# Fitting a minibinder to the basic surface of a GTP diphosphokinase

An arginine on a β-strand stood out at this site, contacting the binder through backbone hydrogen bonds, a salt bridge and aromatic packing. It belongs to the target, a GTP diphosphokinase from Bacilli, possibly represented here by a single domain.

Target sequence: MNQWDQFLTPYKQAVDELKVKLKGMRKQYEVGEQASPIEFVTGRVKPIASIIDKANKRQIPFDRLREEMYDIAGLRMMCQFVEDIDVVVNILRQRKDFKVIEERDYIRNTKESGYRSYHVIIEYPIEHYKAKNLYWLRFRFVH

Starting 82-residue minibinder: NEELKQAVLLADADDIFYYANQDPIMRRLLDALYRKLEELPPDSEDYKRLKRIIDEGVKTGTVVSPDDEHFIFEILYDIYNQ

In silico complex, binder last:
């Protein structure tokens, strides 16, 4: 088994679990006959070559990747309205199964472009045999 | 053109540079950034910033700064949604 495949397995697991959790949240709005703030969710783990290139550029030792690179795994969410982004971000802040550790607000740059985004970095626990390890994932909300 | 609008919303900035030689959509996004660079005054701050982002991205396959990522997606969004 490739050492990179073993390294990336928890990130893939986290993406899959978070997609299920967010789709479940969307379903709860549908049961309550409310418009969902999330149109769709996708996610991915960064290609190995891209991780290596970024680590070299940032001078991150390969044995420190989990602790120092926050965008190895990411989720993308499309919201119909900018206000829906605020709703989802607030829900993420309140969740008990992971911790929000950074937010970046790119919504306010409105006067020269229609592009709106919001970035959230979370710290997500994955159980690994004898230990629980913490993994960073980046959410990017777009409108 | 709908594929390009979708790619602007959902792609990582790294994908534009890393996959430019493998993915025709990413290639077209990179070409659009080069065309934007040609439109900008060479002594402007936007020209200098965009040129740096492109040169580093082509060399390394990545965009390190989220602010730089946002900058190029503003440009691409304006190109394909105007």
């Amino acid at each position: 088994m490739n050492q990179w495949d073993q390294f990336l397995t928890p990130y893939k697991q986290a993406v899959d679990e978070l997609k299920v959790k967010l789709k479940g949240m969307r379903k709860q709005y549908e049961v309550g006959e409310q418009a969902s703030p999330i149109e769709f969710v996708t996610g991915r783990v960064k290609p190995i070559a891209s991780i290596i290139d970024k680590a070299n550029k940032r001078q991150i030792p390969f044995d420190r990747l989990r602790e120092e690179m926050y965008d190895i795994a990411g989720l993308r969410m499309m919201c119909q309205f900018v206000e829906d982004i605020d709703v989802v971000v607030n829900i993420l802040r309140q969740r008990k199964d992971f911790k929000v550790i950074e937010e970046r607000d790119y919504i306010r740059n409105t006067k020269e472009s229609g592009y709106r985004s919001y970035h959230v970095i979370i710290e997500y626990p994955i159980e690994h045999y004898k230990a629980k390890n913490l993994y960073w994932l980046r959410f990017r909300f777009v409108h | 053109n709908e594929e390009l609008k979708q790619a602007v919303l959902l792609a990582d900035a790294d994908d534009i540079f890393y996959y430019a030689n493998q993915d025709p959509i990413m290639r077209r996004l990179l070409d659009a950034l080069y065309r934007k660079l040609e439109e900008l005054p060479p002594d402007s701050e936007d020209y200098k910033r965009l040129k740096r982002i492109i040169d580093e991205g082509v060399k390394t396959g990545t965009v390190v700064s989220p602010d730089d990522e946002h900058f190029i997606f503003e440009i691409l969004y304006d190109i394909y949604n105007q």

All structures and binding outcomes here were computed, not measured.

That arginine, Arg140, held the binder's backbone where helix 1 runs into a loop. Binder helix 2 faced target Lys46 and Pro47, while helix 5 lay along target Tyr106 and Tyr115. Each mutant was built on the current lead, initially the starting design. Mutated residues are the binder's, and their contact partners are the target's.

## 1. F73L

Phe73, in helix 5, rested against Tyr115 and Arg140. F73L seemed to leave predicted affinity intact and was not kept. Leucine held only Tyr115, but a new salt bridge from binder Asp12 to Arg138 may have compensated.

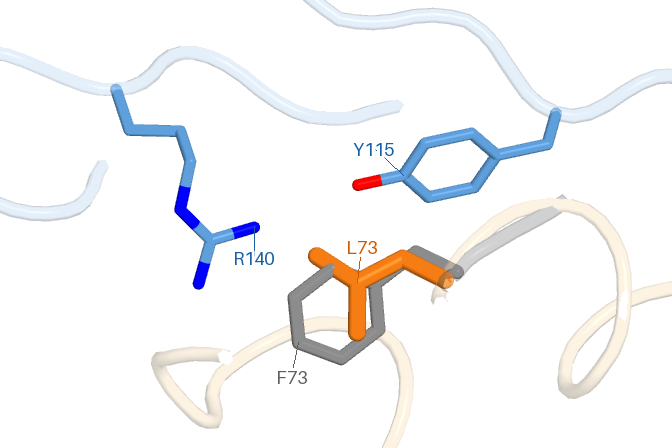
F73L beside Tyr115 and Arg140, with the old side chain gray, the new one orange and target residues blue. These views use one predicted model apiece and draw its polar contacts as dashes; the discussion ignores those that don't recur across predictions.

## 2. Q6M

Gln6, in helix 1, grazed Phe40. Modelled in the complex, Q6M was seemingly no different as a binder, so the lead stood. Methionine reached Met78, apparently adding little.

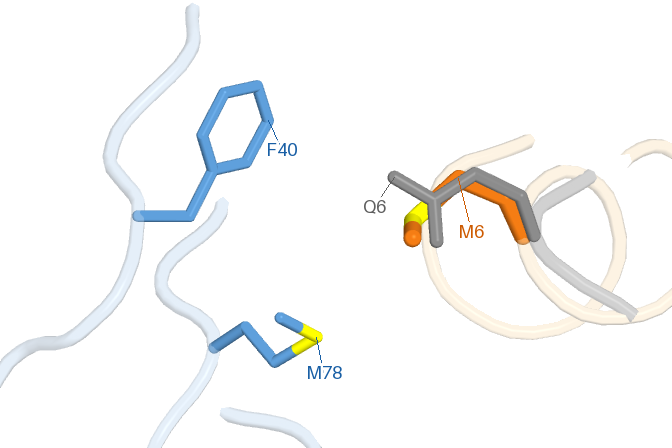
Q6M with target Phe40 and Met78.

## 3. L10Q and F73H

Leu10, in helix 1, touched Phe40 and hydrogen-bonded through its backbone to Arg140, while Phe73 met Tyr115 and Arg140. In silico, affinity improved, and this mutant became the current lead.

Gln10 added a backbone hydrogen bond to Arg76, and His73 kept the old ring's partners. Binder Asp12 replaced binder Glu69 in pairing with Arg140. Polar side chains may suit these arginine-rich surroundings, though this comparison could not apportion the credit.

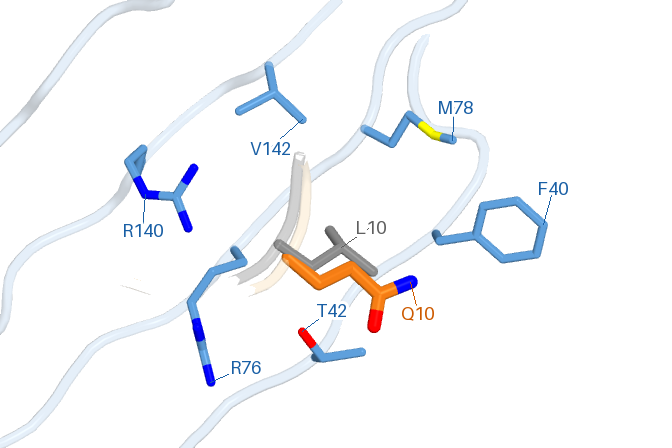
L10Q with target Phe40, Arg76 and Arg140.

## 4. D12Y

Asp12, in the loop after helix 1, formed salt bridges with Arg44, Arg76 and Arg140. The modelled complex suggested that D12Y loosened binding greatly. Tyrosine merely leaned on Arg44, probably a poor exchange for a charge shared among the arginines.

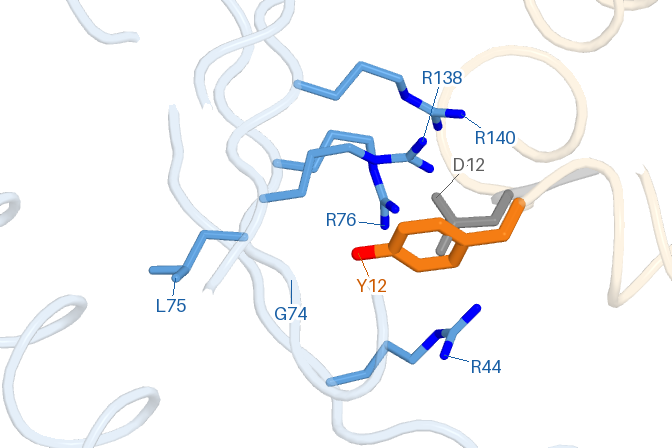
D12Y with target Arg44, Arg76 and Arg140.

## 5. D12N and D67H

Asp12 paired with the arginine cluster, and Asp67, in helix 5, hydrogen-bonded to Tyr106. With both replaced, predicted binding deteriorated sharply. The binder could not be placed reliably, so lost negative charge is only a plausible explanation.

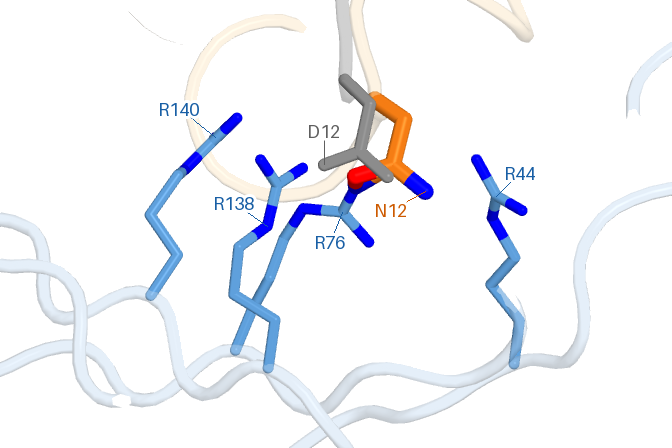
D12N with target Arg44, Arg76, Arg138 and Arg140.

## 6. E74S

Glu74, in helix 5, hydrogen-bonded to Thr110 and lay against Ser113 and Tyr115. E74S appeared to preserve computed affinity but was not adopted. Serine only brushed Ser113 and Tyr115, suggesting that glutamate's contacts were dispensable.

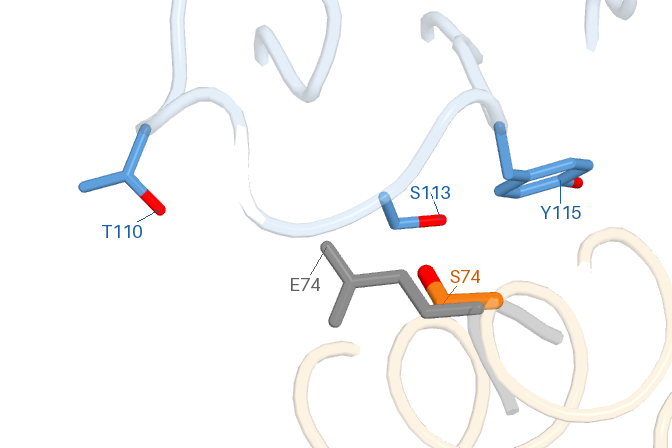
E74S with target Thr110, Ser113 and Tyr115.

## 7. D14Y

Asp14, in helix 2, bridged Lys46 and Lys54, close to the like-charged Asp71. The D14Y mutant was modelled as a far weaker binder. Tyrosine hydrogen-bonded to Arg44 and lay along Lys46 and Pro47, which apparently could not replace the salt bridges.

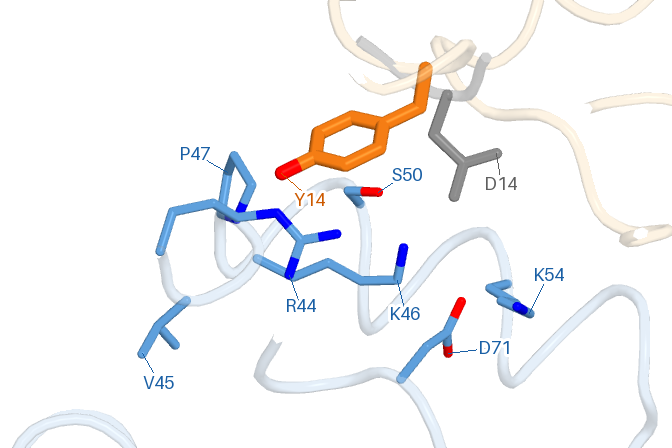
D14Y with target Arg44, Lys46, Pro47 and Lys54.

## 8. Y77Q

Tyr77, in helix 5, covered Gly114 and Tyr115. With Y77Q, computed affinity declined steeply. Glutamine touched the same residues, but binder Asp78 lost its hydrogen bonds to Ser113 and Gly114, and binder Leu9 left Tyr115. The ring may brace this target loop against the binder.

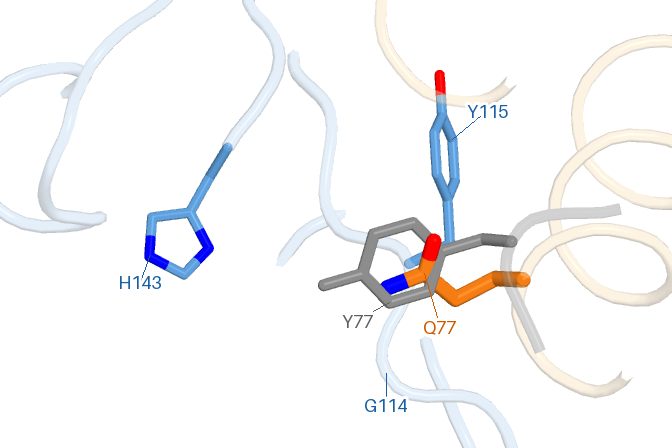
Y77Q with target Gly114, Tyr115 and His143.

## 9. D14E and P66R

Asp14 paired with Lys46 and Lys54, while Pro66, in helix 5, sat against Arg104. Modelling suggested that these mutations loosened binding severely. No dependable arrangement emerged, though an arginine facing Arg104 could well be repelled.

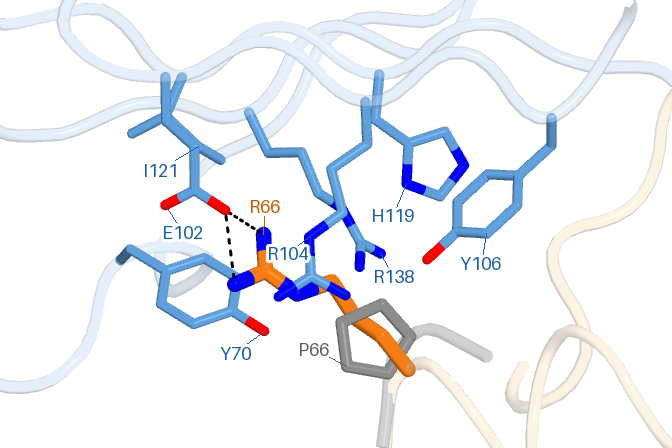
P66R with target Tyr70, Arg104 and Arg138.

## 10. L9Q and D14E

Leu9, in helix 1, nestled against Met78, Tyr115 and Val142, and Asp14 bridged the lysines. With L9Q and D14E, predicted binding deteriorated.

Glu14 kept the salt bridges, whereas Gln9 lost Tyr115 and hydrogen-bonded to the His143 backbone. Poorer hydrophobic packing seems the likelier cause, although neither mutation was tested alone. This milder loss also cast suspicion on P66R in the previous mutant.

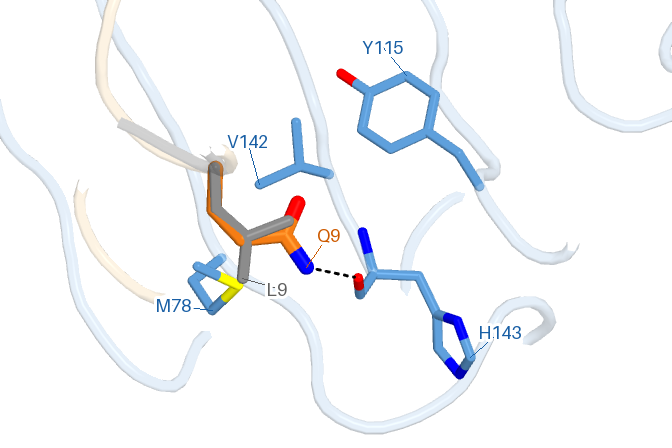
L9Q with target Met78, Tyr115, Val142 and His143.

## 11. H73F

His73 lay against Tyr115 and Arg140. Restoring phenylalanine seemed to diminish predicted affinity greatly. The ring lost Arg140, as did the backbones of binder Leu9 and Gln10. With Gln10 present, histidine therefore mattered, perhaps by keeping that arginine positioned for hydrogen bonding.

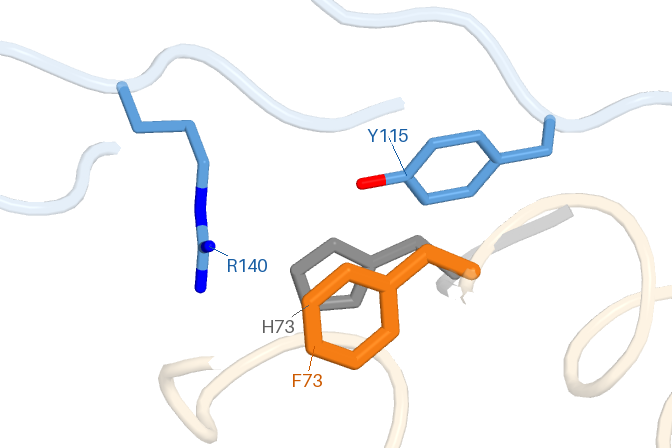
H73F with target Tyr115 and Arg140.

## 12. D12W and E56Q

Asp12 engaged the arginine cluster, and Glu56, in helix 4, paired with Lys57. In the model, this mutant looked a much weaker binder. Tryptophan spread over the arginines, Gly74 and Leu75, while Gln56 scarcely reached Lys57. Extra packing apparently did not repay the lost charge pairs.

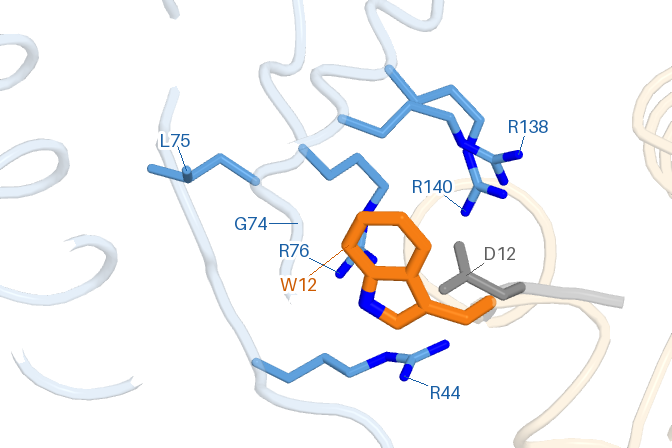
D12W with target Arg44, Gly74, Leu75, Arg76 and Arg140.

## 13. D12E and Y18E

Asp12 bridged Arg44, Arg76 and Arg140, while Tyr18, in helix 2, covered Pro47, Ala49 and Ser50. In silico, this mutant's affinity fell far below the current lead's.

Glu12 paired with Arg76 and Arg138, and Glu18 hydrogen-bonded to Ser50 but approached Asp53. Shifted salt bridges, lost aromatic packing and repulsion could all have contributed.

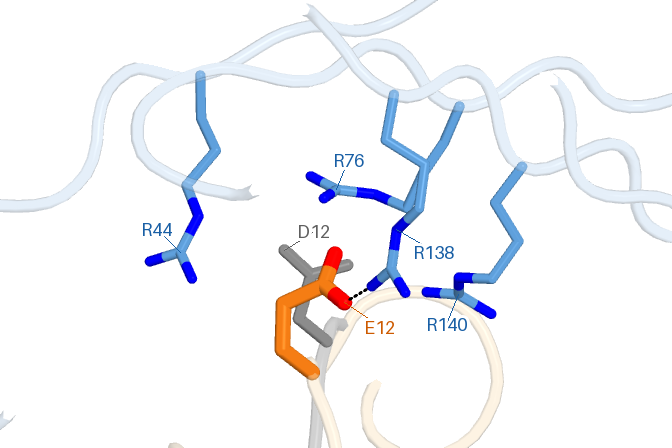
D12E with target Arg44, Arg76, Arg138 and Arg140.

## 14. Y19I and E74D

Tyr19, in helix 2, skimmed Pro47, and Glu74 met Thr110, Ser113 and Tyr115. The modelled complex pointed to much looser binding for this pair.

Ile19 made no lasting contact, and Asp74 hydrogen-bonded to the Tyr115 backbone. Binder Asp78 traded Ser113 for Lys111. Since serine had been tolerated at 74, the cause may be this rearrangement or the missing tyrosine, rather than the loss of glutamate itself.

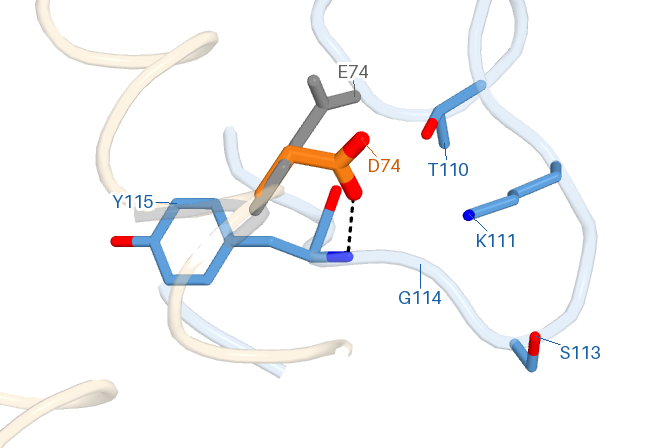
E74D with target Thr110, Lys111, Ser113 and Tyr115.

## 15. A11F and E69Y

The backbone of loop residue Ala11 hydrogen-bonded to Arg140, and Glu69, in helix 5, paired with Lys54 and Arg138. With aromatics at both positions, predicted binding deteriorated badly. The complex was too uncertain to interpret, leaving crowding and charge loss as guesses.

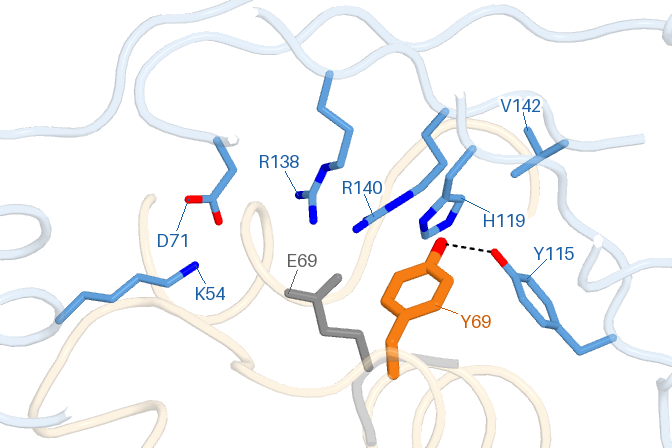
E69Y with target Lys54, Asp71, Arg138 and Arg140.

## 16. D12R and T62L

Asp12 sat among the arginines, and Thr62, in the loop before helix 5, touched Lys54. These mutations seemed to cut computed affinity drastically. No trustworthy placement resulted. Charge reversal inside a basic cluster is the natural suspect, though T62L may have contributed.

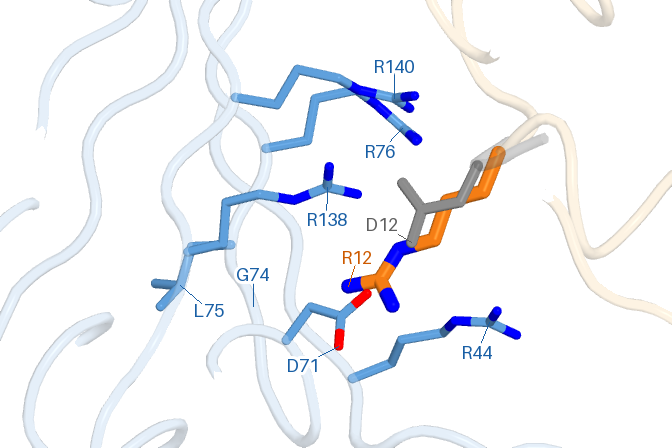
D12R with target Arg44, Arg76, Arg138 and Arg140.

## 17. Q10F

Gln10 made backbone hydrogen bonds to Arg76 and Arg140. Modelled with the target, Q10F was seemingly a weaker binder. Phenylalanine contacted Phe40, Arg76 and Met78 but, like the original leucine, lacked the Arg76 hydrogen bond. Backbone geometry may count for more here than hydrophobic contact.

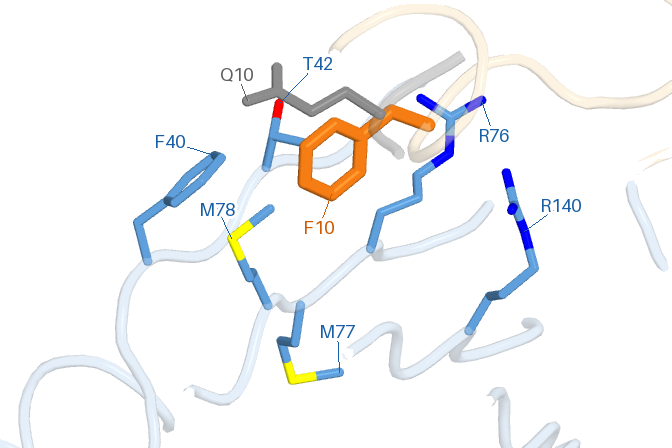
Q10F with target Phe40, Arg76, Met78 and Arg140.

## 18. P66D

Pro66 rested against Arg104. With P66D, affinity improved in silico, and this mutant became the current lead.

Aspartate formed salt bridges with Arg104 and Arg138, hydrogen-bonded to Tyr70 and His119, and touched Tyr106. Binder Asp12 also gained Arg138, and binder Asp15 gained Arg44. The carboxylate probably satisfied a basic, polar pocket that proline could not, consistent with the poor showing of the mutant carrying arginine here.

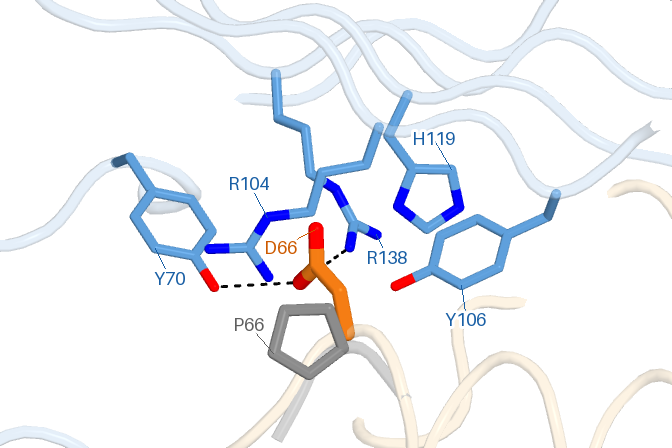
P66D with target Tyr70, Arg104, Tyr106, His119 and Arg138.

## 19. L9H and D67N

Leu9 contacted Met78, Tyr115 and Val142, while Asp67 hydrogen-bonded to Tyr106. The model suggested that these mutations greatly loosened binding.

Asn67 kept its hydrogen bonds, but His9 lost Tyr115, and binder Asp66 slipped off Tyr106. The change at position 9 echoed L9Q, although removing the charge at 67 may also have mattered.

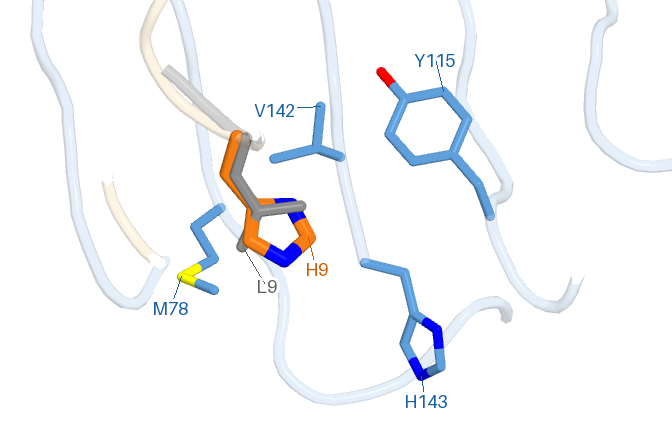
L9H with target Met78, Tyr115, Val142 and His143.

## What this target wants

The best design was mutant 18, carrying L10Q, P66D and F73H, and it was predicted to bind far better than the start.

Final sequence: NEELKQAVLQADADDIFYYANQDPIMRRLLDALYRKLEELPPDSEDYKRLKRIIDEGVKTGTVVSDDDEHFIHEILYDIYNQ

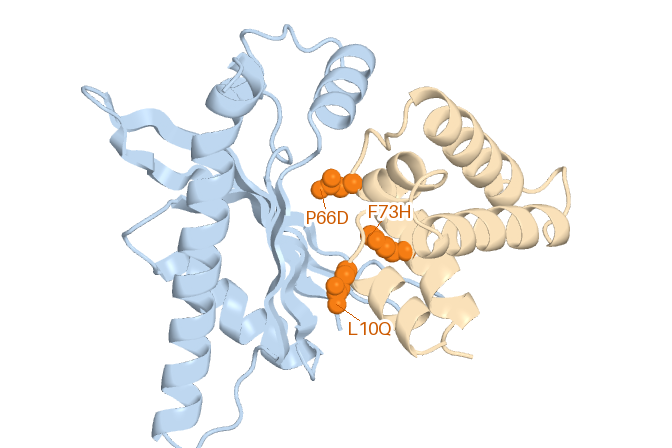
The final complex, with the target pale blue, the binder pale orange and the mutated side chains as orange spheres.

The predictions favored acidic side chains facing the target's basic clusters: Asp12 among Arg44, Arg76, Arg138 and Arg140, Asp14 between Lys46 and Lys54, and Asp66 beside Arg104 and Arg138. Around target Arg140, they favored backbone hydrogen bonds from binder residues 9 to 11, with glutamine at 10 and histidine at 73 each preferred to phenylalanine.

Packing appeared most useful at binder Tyr77, over target Gly114 and Tyr115. Paired mutations also suggested keeping a hydrophobic Leu9 and an aromatic Tyr18, whereas position 6 tolerated methionine and 74 tolerated serine. Above all, the predictions argued against neutralizing or reversing the central acids, or trading their salt bridges for aromatic bulk.